# Fitting an antibody to a bacterial plasmid stabilization protein

How does an antibody grip a surface that mixes charged side chains with oily ones? Burying a carboxylate costs it its water, so it needs a polar partner, while a nonpolar patch needs a matching shape. Our target, a bacterial plasmid stabilization protein, poses both problems on one largely helical face.

Target sequence: MEFEFHPAAEAEYEEAARRYDQVSPELGDRFVAEIESAVGRVCHNPDWFRKLTPRVRRCLVRTFPYGLLFEADAGRIVIVAVMHLHRHPDYWKCRSAEGGKP

Starting antibody Fv: VH: QVQLQESGGGLVQPRGSLKLSCAASGFTFNRDSMNWVRQAPGKGLEWVARINPEFLSYATYYADSVRDRFTISRDDSQSMLYLQMNNLKTEDTGIYYCVRDKNPRGMQYWGQGTTLTVSS VL: DIQLTQSPSSLAVSAGEKVTMNCKSSQNDDDDDGLYILLAWYRQKPGQSPKLLIYWAYSRASGVPDRFTGSGSGTDFTLTISSVQAEDLAVYYCKQRYGVITFGGGTKLEIK

All structures and outcomes here come from computation rather than measurement, and real binding may differ. Numbering runs sequentially along each chain. Antibody residues are marked heavy-chain or light-chain, and all others belong to the target. Each candidate edits the incumbent, the best design so far, and its edits carry forward only if it wins.

## The light-chain first loop and heavy-chain second loop

Light-chain Leu35 rests against the target's Arg30, Ala33 and Glu34. Is changing leucine 35 to valine likely to strengthen binding? No, it probably weakens it. Valine makes no lasting target contact, presumably because it is too short to reach the helix.

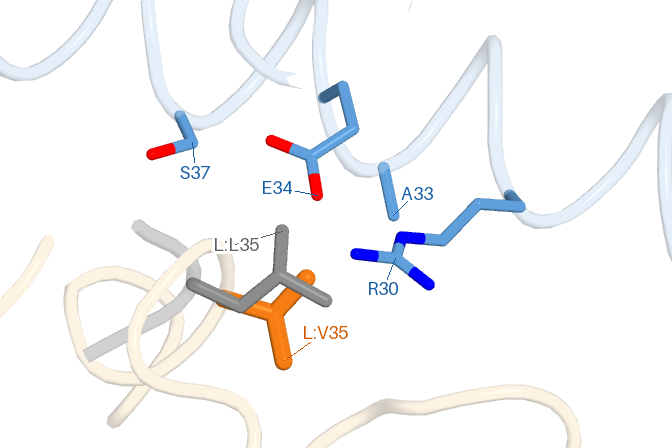
Light-chain leucine 35 to valine near Arg30, Ala33 and Glu34, with the old side chain gray, the new one orange and target residues blue. Here and below, any dashes link polar atoms that lie close in one sampled model; only those that persist from model to model count as bonds in the text.

Heavy-chain Leu56 lies against Ala17 and Asp21, while light-chain Gly99 has no regular partner. Does a candidate changing leucine 56 to tryptophan and glycine 99 to serine outperform the incumbent? No, it is predicted to fall far short, with no reliable binding pose. Tryptophan may be too bulky, though serine could also contribute.

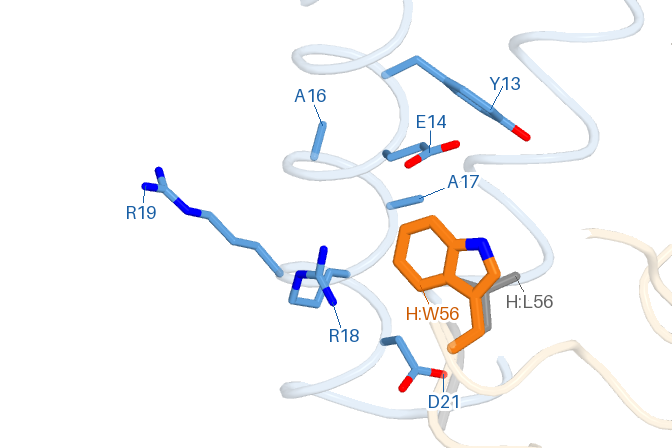
Heavy-chain leucine 56 to tryptophan, overlaid on the incumbent's pose near Ala17 and Asp21.

Heavy-chain Arg31 forms salt bridges with Glu10 and Glu14, light-chain Gly34 hydrogen-bonds to Ser37 through backbone, and light-chain Tyr58 meets His44. How does binding respond to heavy-chain arginine 31 to serine and leucine 56 to methionine, plus light-chain glycine 34 to proline and tyrosine 58 to asparagine?

Its predicted favourability goes down. The pose shifts: serine bonds to Glu36, methionine meets Phe5, Glu10 and Tyr13, and neither light-chain replacement holds a contact. Losing the salt bridges may help the antibody slide, but no edit is isolated.

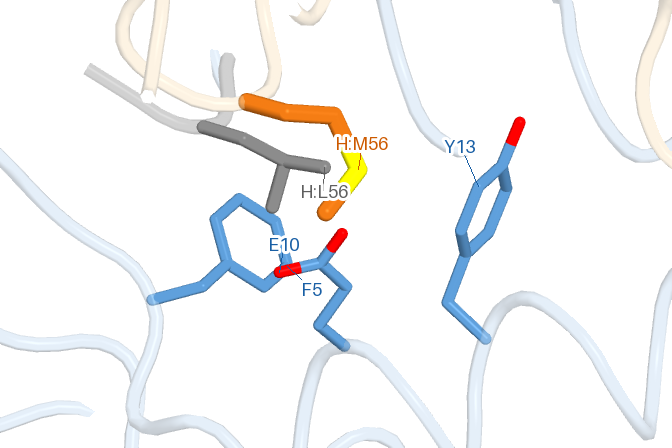
Heavy-chain leucine 56 to methionine near Phe5, Glu10 and Tyr13, with the incumbent overlaid on the new pose.

Is heavy-chain leucine 56 to aspartate, alone at the Ala17 and Asp21 contact, likely to strengthen binding? No, it probably weakens it greatly, and the pose becomes uncertain. The likely cost is lost nonpolar packing, compounded by repulsion from Asp21.

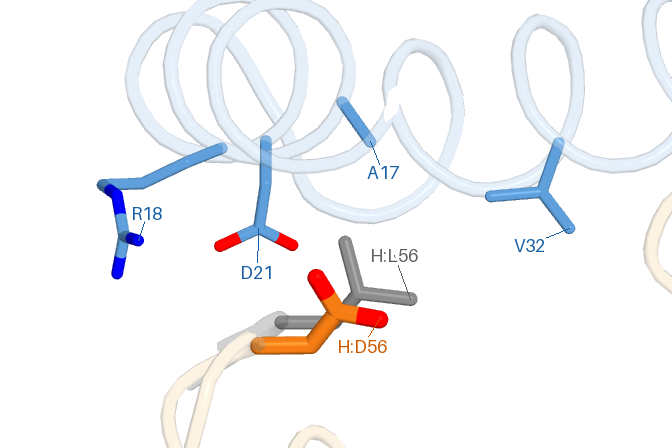
Heavy-chain leucine 56 to aspartate, overlaid on the incumbent's pose near Ala17, Arg18 and Asp21.

## Around Glu14, Glu36 and their neighbours

Heavy-chain Phe55 and Asn103 touch Glu14 and Val32 respectively. Light-chain Asp33 grazes Arg62, and light-chain Trp56 covers Phe3, Val39, Gly40 and Cys43. Does combining heavy-chain phenylalanine 55 to alanine and asparagine 103 to aspartate with light-chain aspartate 33 to phenylalanine and tryptophan 56 to aspartate beat the incumbent?

No, modelled binding is much poorer, with no settled pose. Stripping aromatic contacts and putting charge against a nonpolar patch are plausible causes.

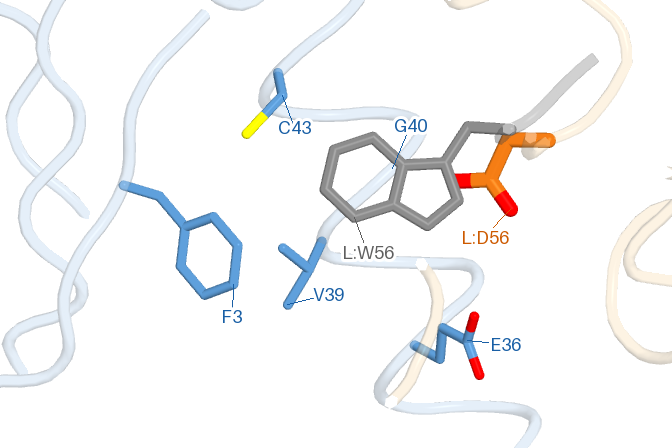
Light-chain tryptophan 56 to aspartate, overlaid on the incumbent's pose near Phe3, Val39 and Cys43.

Light-chain Arg97 only brushes Asp29, Val32, Ala33 and Glu36. How does arginine 97 to asparagine affect the thermodynamic favourability of binding? It drops sharply in the prediction, leaving the pose unresolved. Despite its faint contacts, arginine may supply valuable positive charge between the target's carboxylates.

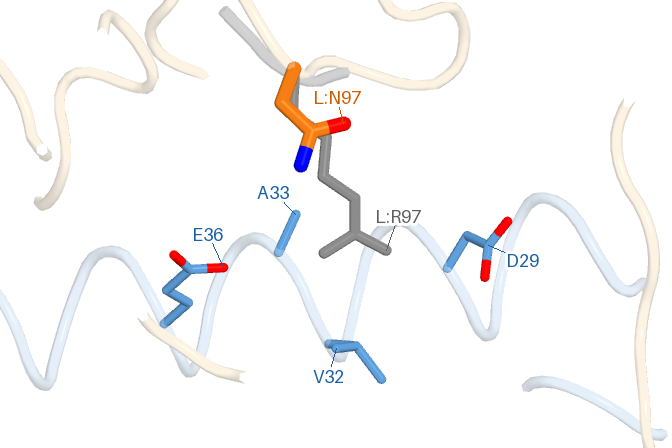
Light-chain arginine 97 to asparagine, overlaid on the incumbent's pose near Asp29 and Glu36.

Heavy-chain Gly106 skims Glu36. The next candidate changes glycine 106 to arginine and alters the Glu14, Arg62 and His44 contacts through heavy-chain phenylalanine 55 to methionine, light-chain aspartate 33 to asparagine and light-chain tyrosine 58 to tryptophan. Are these edits predicted to strengthen binding? No, they are expected to weaken it greatly. No dependable pose emerges, so crowding by the larger side chains is only a guess.

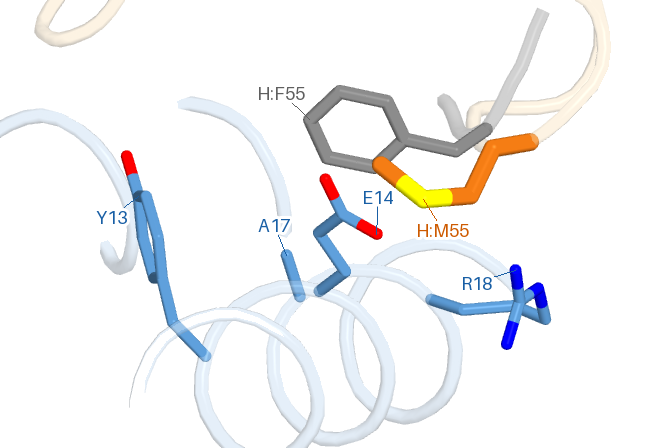
Heavy-chain phenylalanine 55 to methionine beside Tyr13, Glu14, Ala17 and Arg18.

Heavy-chain Asn52 hydrogen-bonds to Asp29. Does asparagine 52 to lysine, with light-chain tryptophan 56 to methionine at the Phe3 patch, outperform the incumbent? No, it is predicted to underperform badly and cannot be placed reliably. Lysine may overshoot its partner, and methionine lacks tryptophan's broad face.

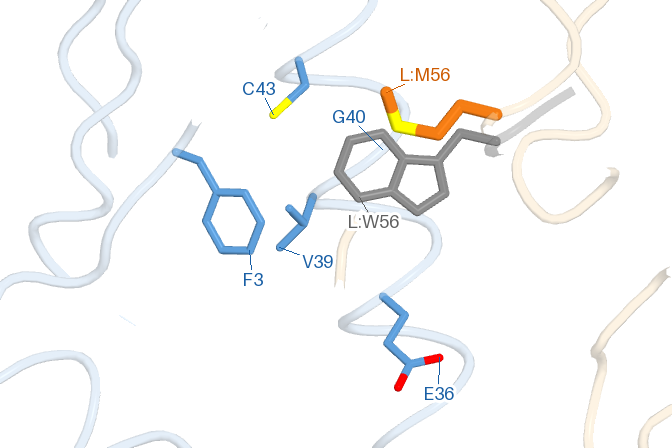
Light-chain tryptophan 56 to methionine beside Phe3, Val39, Gly40 and Cys43.

Back at Arg30, Ala33 and Glu34, what does light-chain leucine 35 to asparagine do to binding? Computed favourability declines. Asparagine holds no contact, heavy-chain Asn52 and Tyr61 lose their hydrogen bonds to Asp29, and light-chain Ile37 leaves Arg41. As with valine, leucine's nonpolar reach seems to be missed.

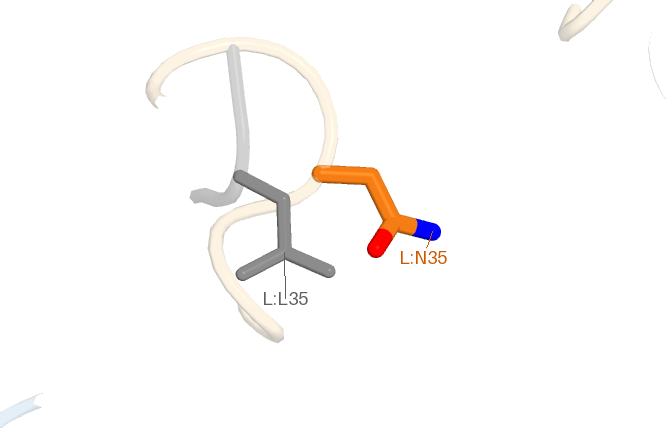
Light-chain leucine 35 to asparagine, with the incumbent overlaid on the new pose and no target residue close enough to draw.

## Along the Ala17 and Ala33 helices

Light-chain Leu38 sits against Ala33, Glu36 and Ser37. Is leucine 38 to glutamine, with heavy-chain leucine 56 to histidine beside Ala17 and Asp21, likely to tighten binding? No, a large loss is expected, and the pose is unclear. Both edits put polar groups against alanines, which probably suit hydrocarbon better.

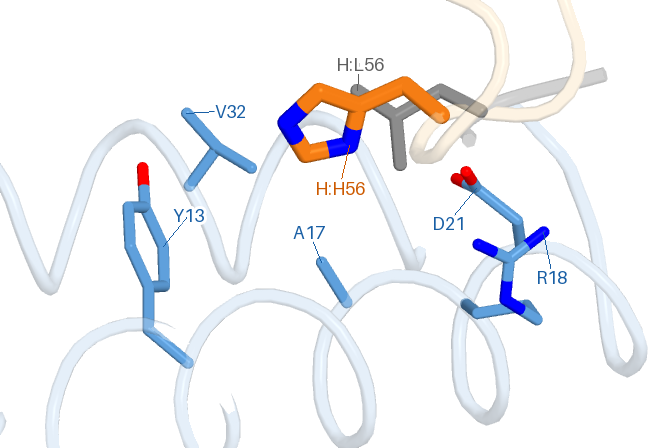
Heavy-chain leucine 56 to histidine near Tyr13, Ala17 and Asp21.

Does changing heavy-chain phenylalanine 55 to tyrosine and leucine 56 to tyrosine, over Glu14, Ala17 and Asp21, improve on the incumbent? No, predicted binding is far worse, without a trustworthy pose. There may be too little room for the added hydroxyls and ring.

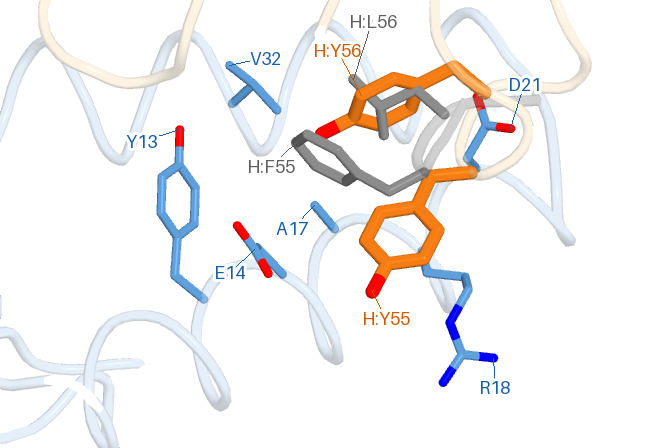
Heavy-chain phenylalanine 55 and leucine 56, each changed to tyrosine, near Glu14, Ala17 and Asp21.

Light-chain Ile37 contacts Ser37, Gly40 and Arg41. This candidate changes isoleucine 37 to asparagine, along with heavy-chain arginine 31 to serine, phenylalanine 55 to methionine and glycine 106 to asparagine, which face Glu10, Glu14 and Glu36. How is binding affected? Its modelled favourability falls, and the pose is in doubt. Lost salt bridges and lost packing could both contribute.

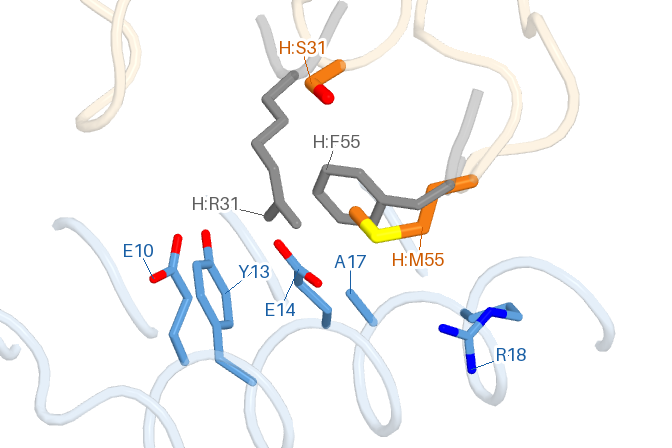
Heavy-chain phenylalanine 55 to methionine and arginine 31 to serine near Glu10, Tyr13 and Glu14.

Light-chain Asp32 just reaches Arg62. Is aspartate 32 to tyrosine, with heavy-chain phenylalanine 55 to histidine over Glu14, likely to strengthen binding? No, it probably weakens it severely. Histidine may pack less well than phenylalanine, but with no firm pose, contacts cannot settle the cause.

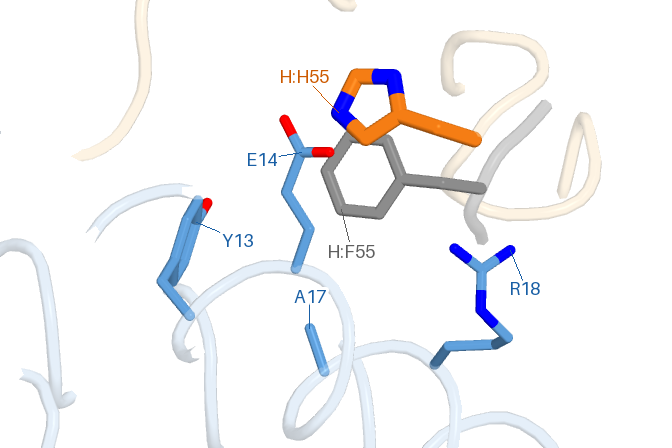
Heavy-chain phenylalanine 55 to histidine, overlaid on the incumbent's pose near Tyr13 and Glu14.

## The heavy-chain third loop and the target's strand

Heavy-chain Arg105 leans on Phe3. Does changing arginine 105 to phenylalanine outperform the incumbent at binding? Yes, by a wide predicted margin, making this the new incumbent. The ring contacts both Phe3 and Phe5, and heavy-chain Phe55 gains Tyr13. This aromatic patch probably welcomes a side chain that can be buried without dehydrating a charge.

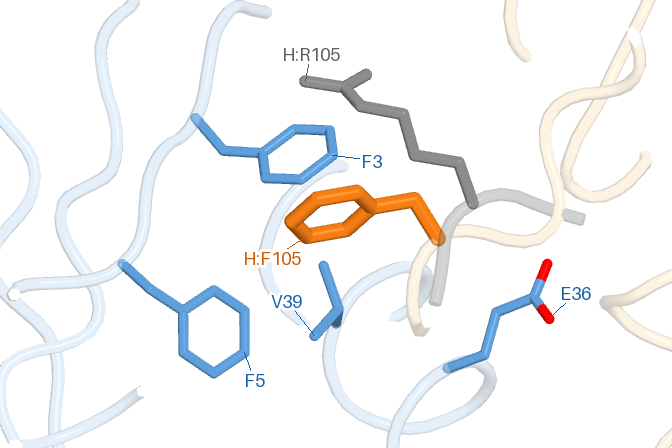
Heavy-chain arginine 105 to phenylalanine beside Phe3, Phe5, Glu36 and Val39.

Heavy-chain Asn103 now grazes Tyr13 and Val32, while heavy-chain Lys102 and light-chain Tyr36 and Ser59 lack stable contacts. How does binding respond to heavy-chain lysine 102 to phenylalanine and asparagine 103 to serine, plus light-chain tyrosine 36 to serine and serine 59 to asparagine?

Predicted favourability goes up, and all four edits carry forward. Heavy-chain Phe102 brushes Glu36, heavy-chain Ser103 brushes Phe3, and light-chain Asn59 skims Cys43, while light-chain Ser36 stays clear. Heavy-chain Phe105 trades Phe3 for Glu10 and Tyr13. Glu36 gains light-chain Trp56 but loses a backbone hydrogen bond with heavy-chain Gly106. The benefit may lie in this repacking, though no single edit can claim it.

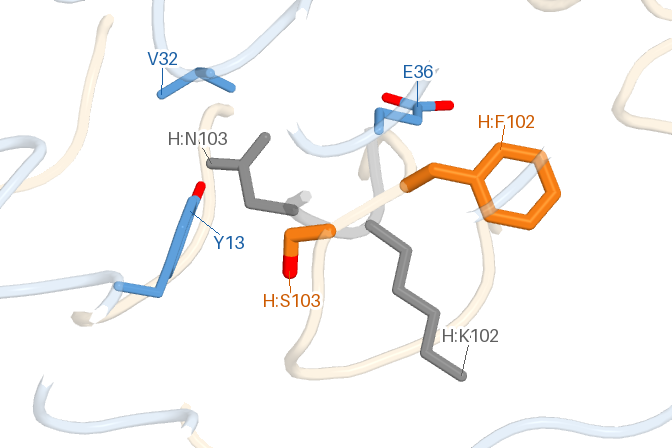
Heavy-chain asparagine 103 to serine and lysine 102 to phenylalanine near Tyr13, Val32 and Glu36.

## The helical face and its rim

Heavy-chain Phe55 now spans Tyr13, Glu14 and Ala17, and light-chain Leu38 still meets Ala33, Glu36 and Ser37. Are phenylalanine 55 to valine and leucine 38 to phenylalanine likely to strengthen binding? No, they probably weaken it greatly, leaving no convincing pose. One edit may open a gap while the other crowds a helix.

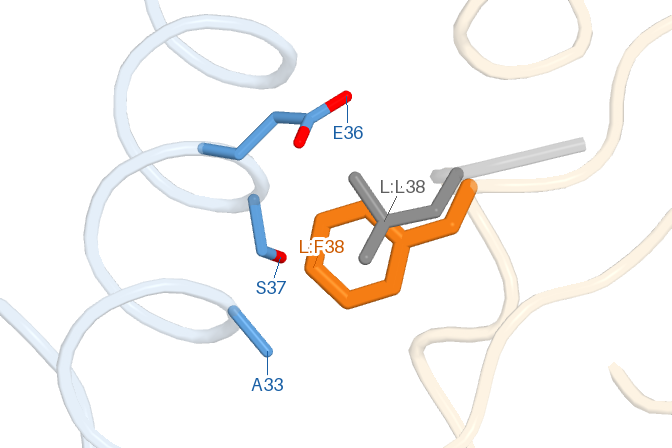
Light-chain leucine 38 to phenylalanine, overlaid on the incumbent's pose near Ala33, Glu36 and Ser37.

Neither heavy-chain Asp32 nor light-chain Val100 consistently touches the target. Does a candidate changing aspartate 32 to tyrosine and valine 100 to arginine outperform the incumbent? Yes, it is predicted to bind better, and both edits are kept. Neither new residue holds a contact, but heavy-chain Phe102 gains Phe3 and light-chain Asp33 forms a salt bridge with Arg62. The effect appears indirect, perhaps through loop shape or a more positive charge facing an acidic surface.

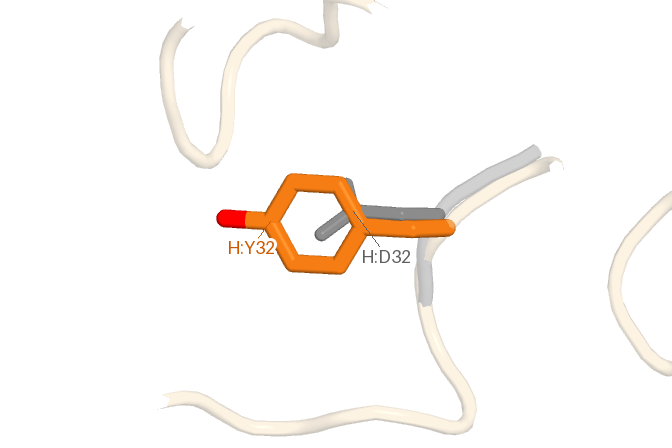
Heavy-chain aspartate 32 to tyrosine, with no target residue close enough to draw.

Heavy-chain Asn52 still hydrogen-bonds to Asp29. How does asparagine 52 to histidine affect the favourability of binding? It falls steeply in the prediction. Histidine keeps that bond, but heavy-chain Ser57 loses its backbone hydrogen bond with Asp21, and the Arg62 salt bridge breaks. The larger side chain may push its neighbours out of register.

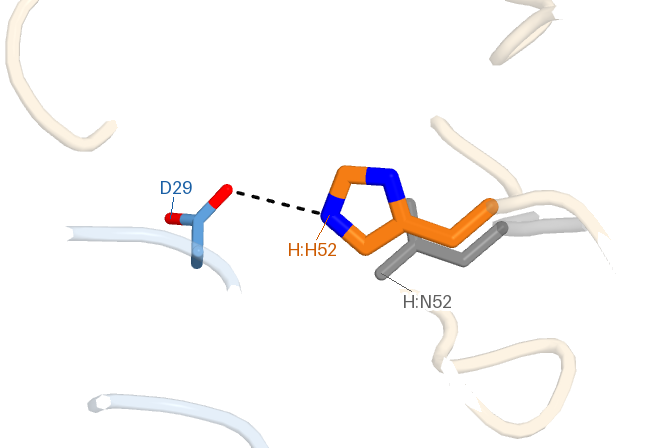
Heavy-chain asparagine 52 to histidine beside Asp29.

## The whole interface

The best design carries heavy-chain Tyr32, Phe102, Ser103 and Phe105 with light-chain Ser36, Asn59 and Arg100. It is predicted to bind far better than the start, with a confidently modelled interface.

Final sequence: VH: QVQLQESGGGLVQPRGSLKLSCAASGFTFNRYSMNWVRQAPGKGLEWVARINPEFLSYATYYADSVRDRFTISRDDSQSMLYLQMNNLKTEDTGIYYCVRDFSPFGMQYWGQGTTLTVSS VL: DIQLTQSPSSLAVSAGEKVTMNCKSSQNDDDDDGLSILLAWYRQKPGQSPKLLIYWAYNRASGVPDRFTGSGSGTDFTLTISSVQAEDLAVYYCKQRYGRITFGGGTKLEIK

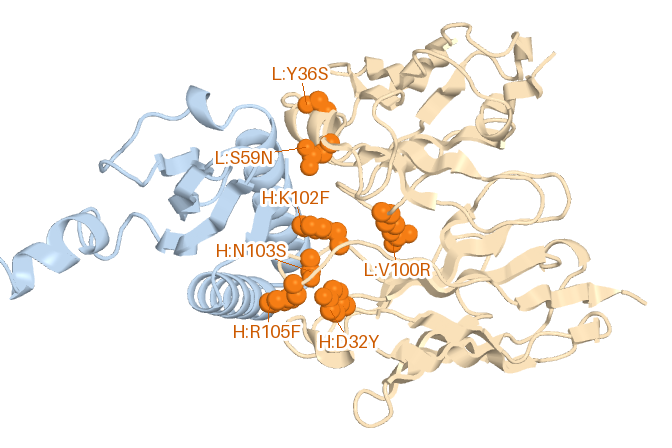
The final complex, with the target pale blue, the antibody pale orange and the changed side chains as orange spheres.

The predictions favour aromatic cover for the target's Phe3, Phe5 and Tyr13. Heavy-chain Phe105 is the clearest single gain, joined there by heavy-chain Phe102 and Pro104, while light-chain Trp56 extends the cover to Val39 and Cys43. Along the helices, they favour closely fitting nonpolar side chains: heavy-chain Phe55 and Leu56, and light-chain Ile37 and Leu38. Light-chain Leu35 also beats both replacements, although its packing does not persist in the final model.

The acidic residues are best served by positive charges and hydrogen bond donors. Heavy-chain Arg31 pairs with Glu10 and Glu14, heavy-chain Ser57 with Asp21, and light-chain Arg97 with Glu36, while heavy-chain Arg50, Asn52 and Tyr61 surround Asp29.

The predictions argue against an acid at heavy-chain 56, extra bulk at heavy-chain 52, and removing light-chain Arg97 because its contacts look slight. Every candidate replacing heavy-chain Phe55 or light-chain Trp56 also fares worse, though always alongside other edits, so keeping both rings is the cautious choice.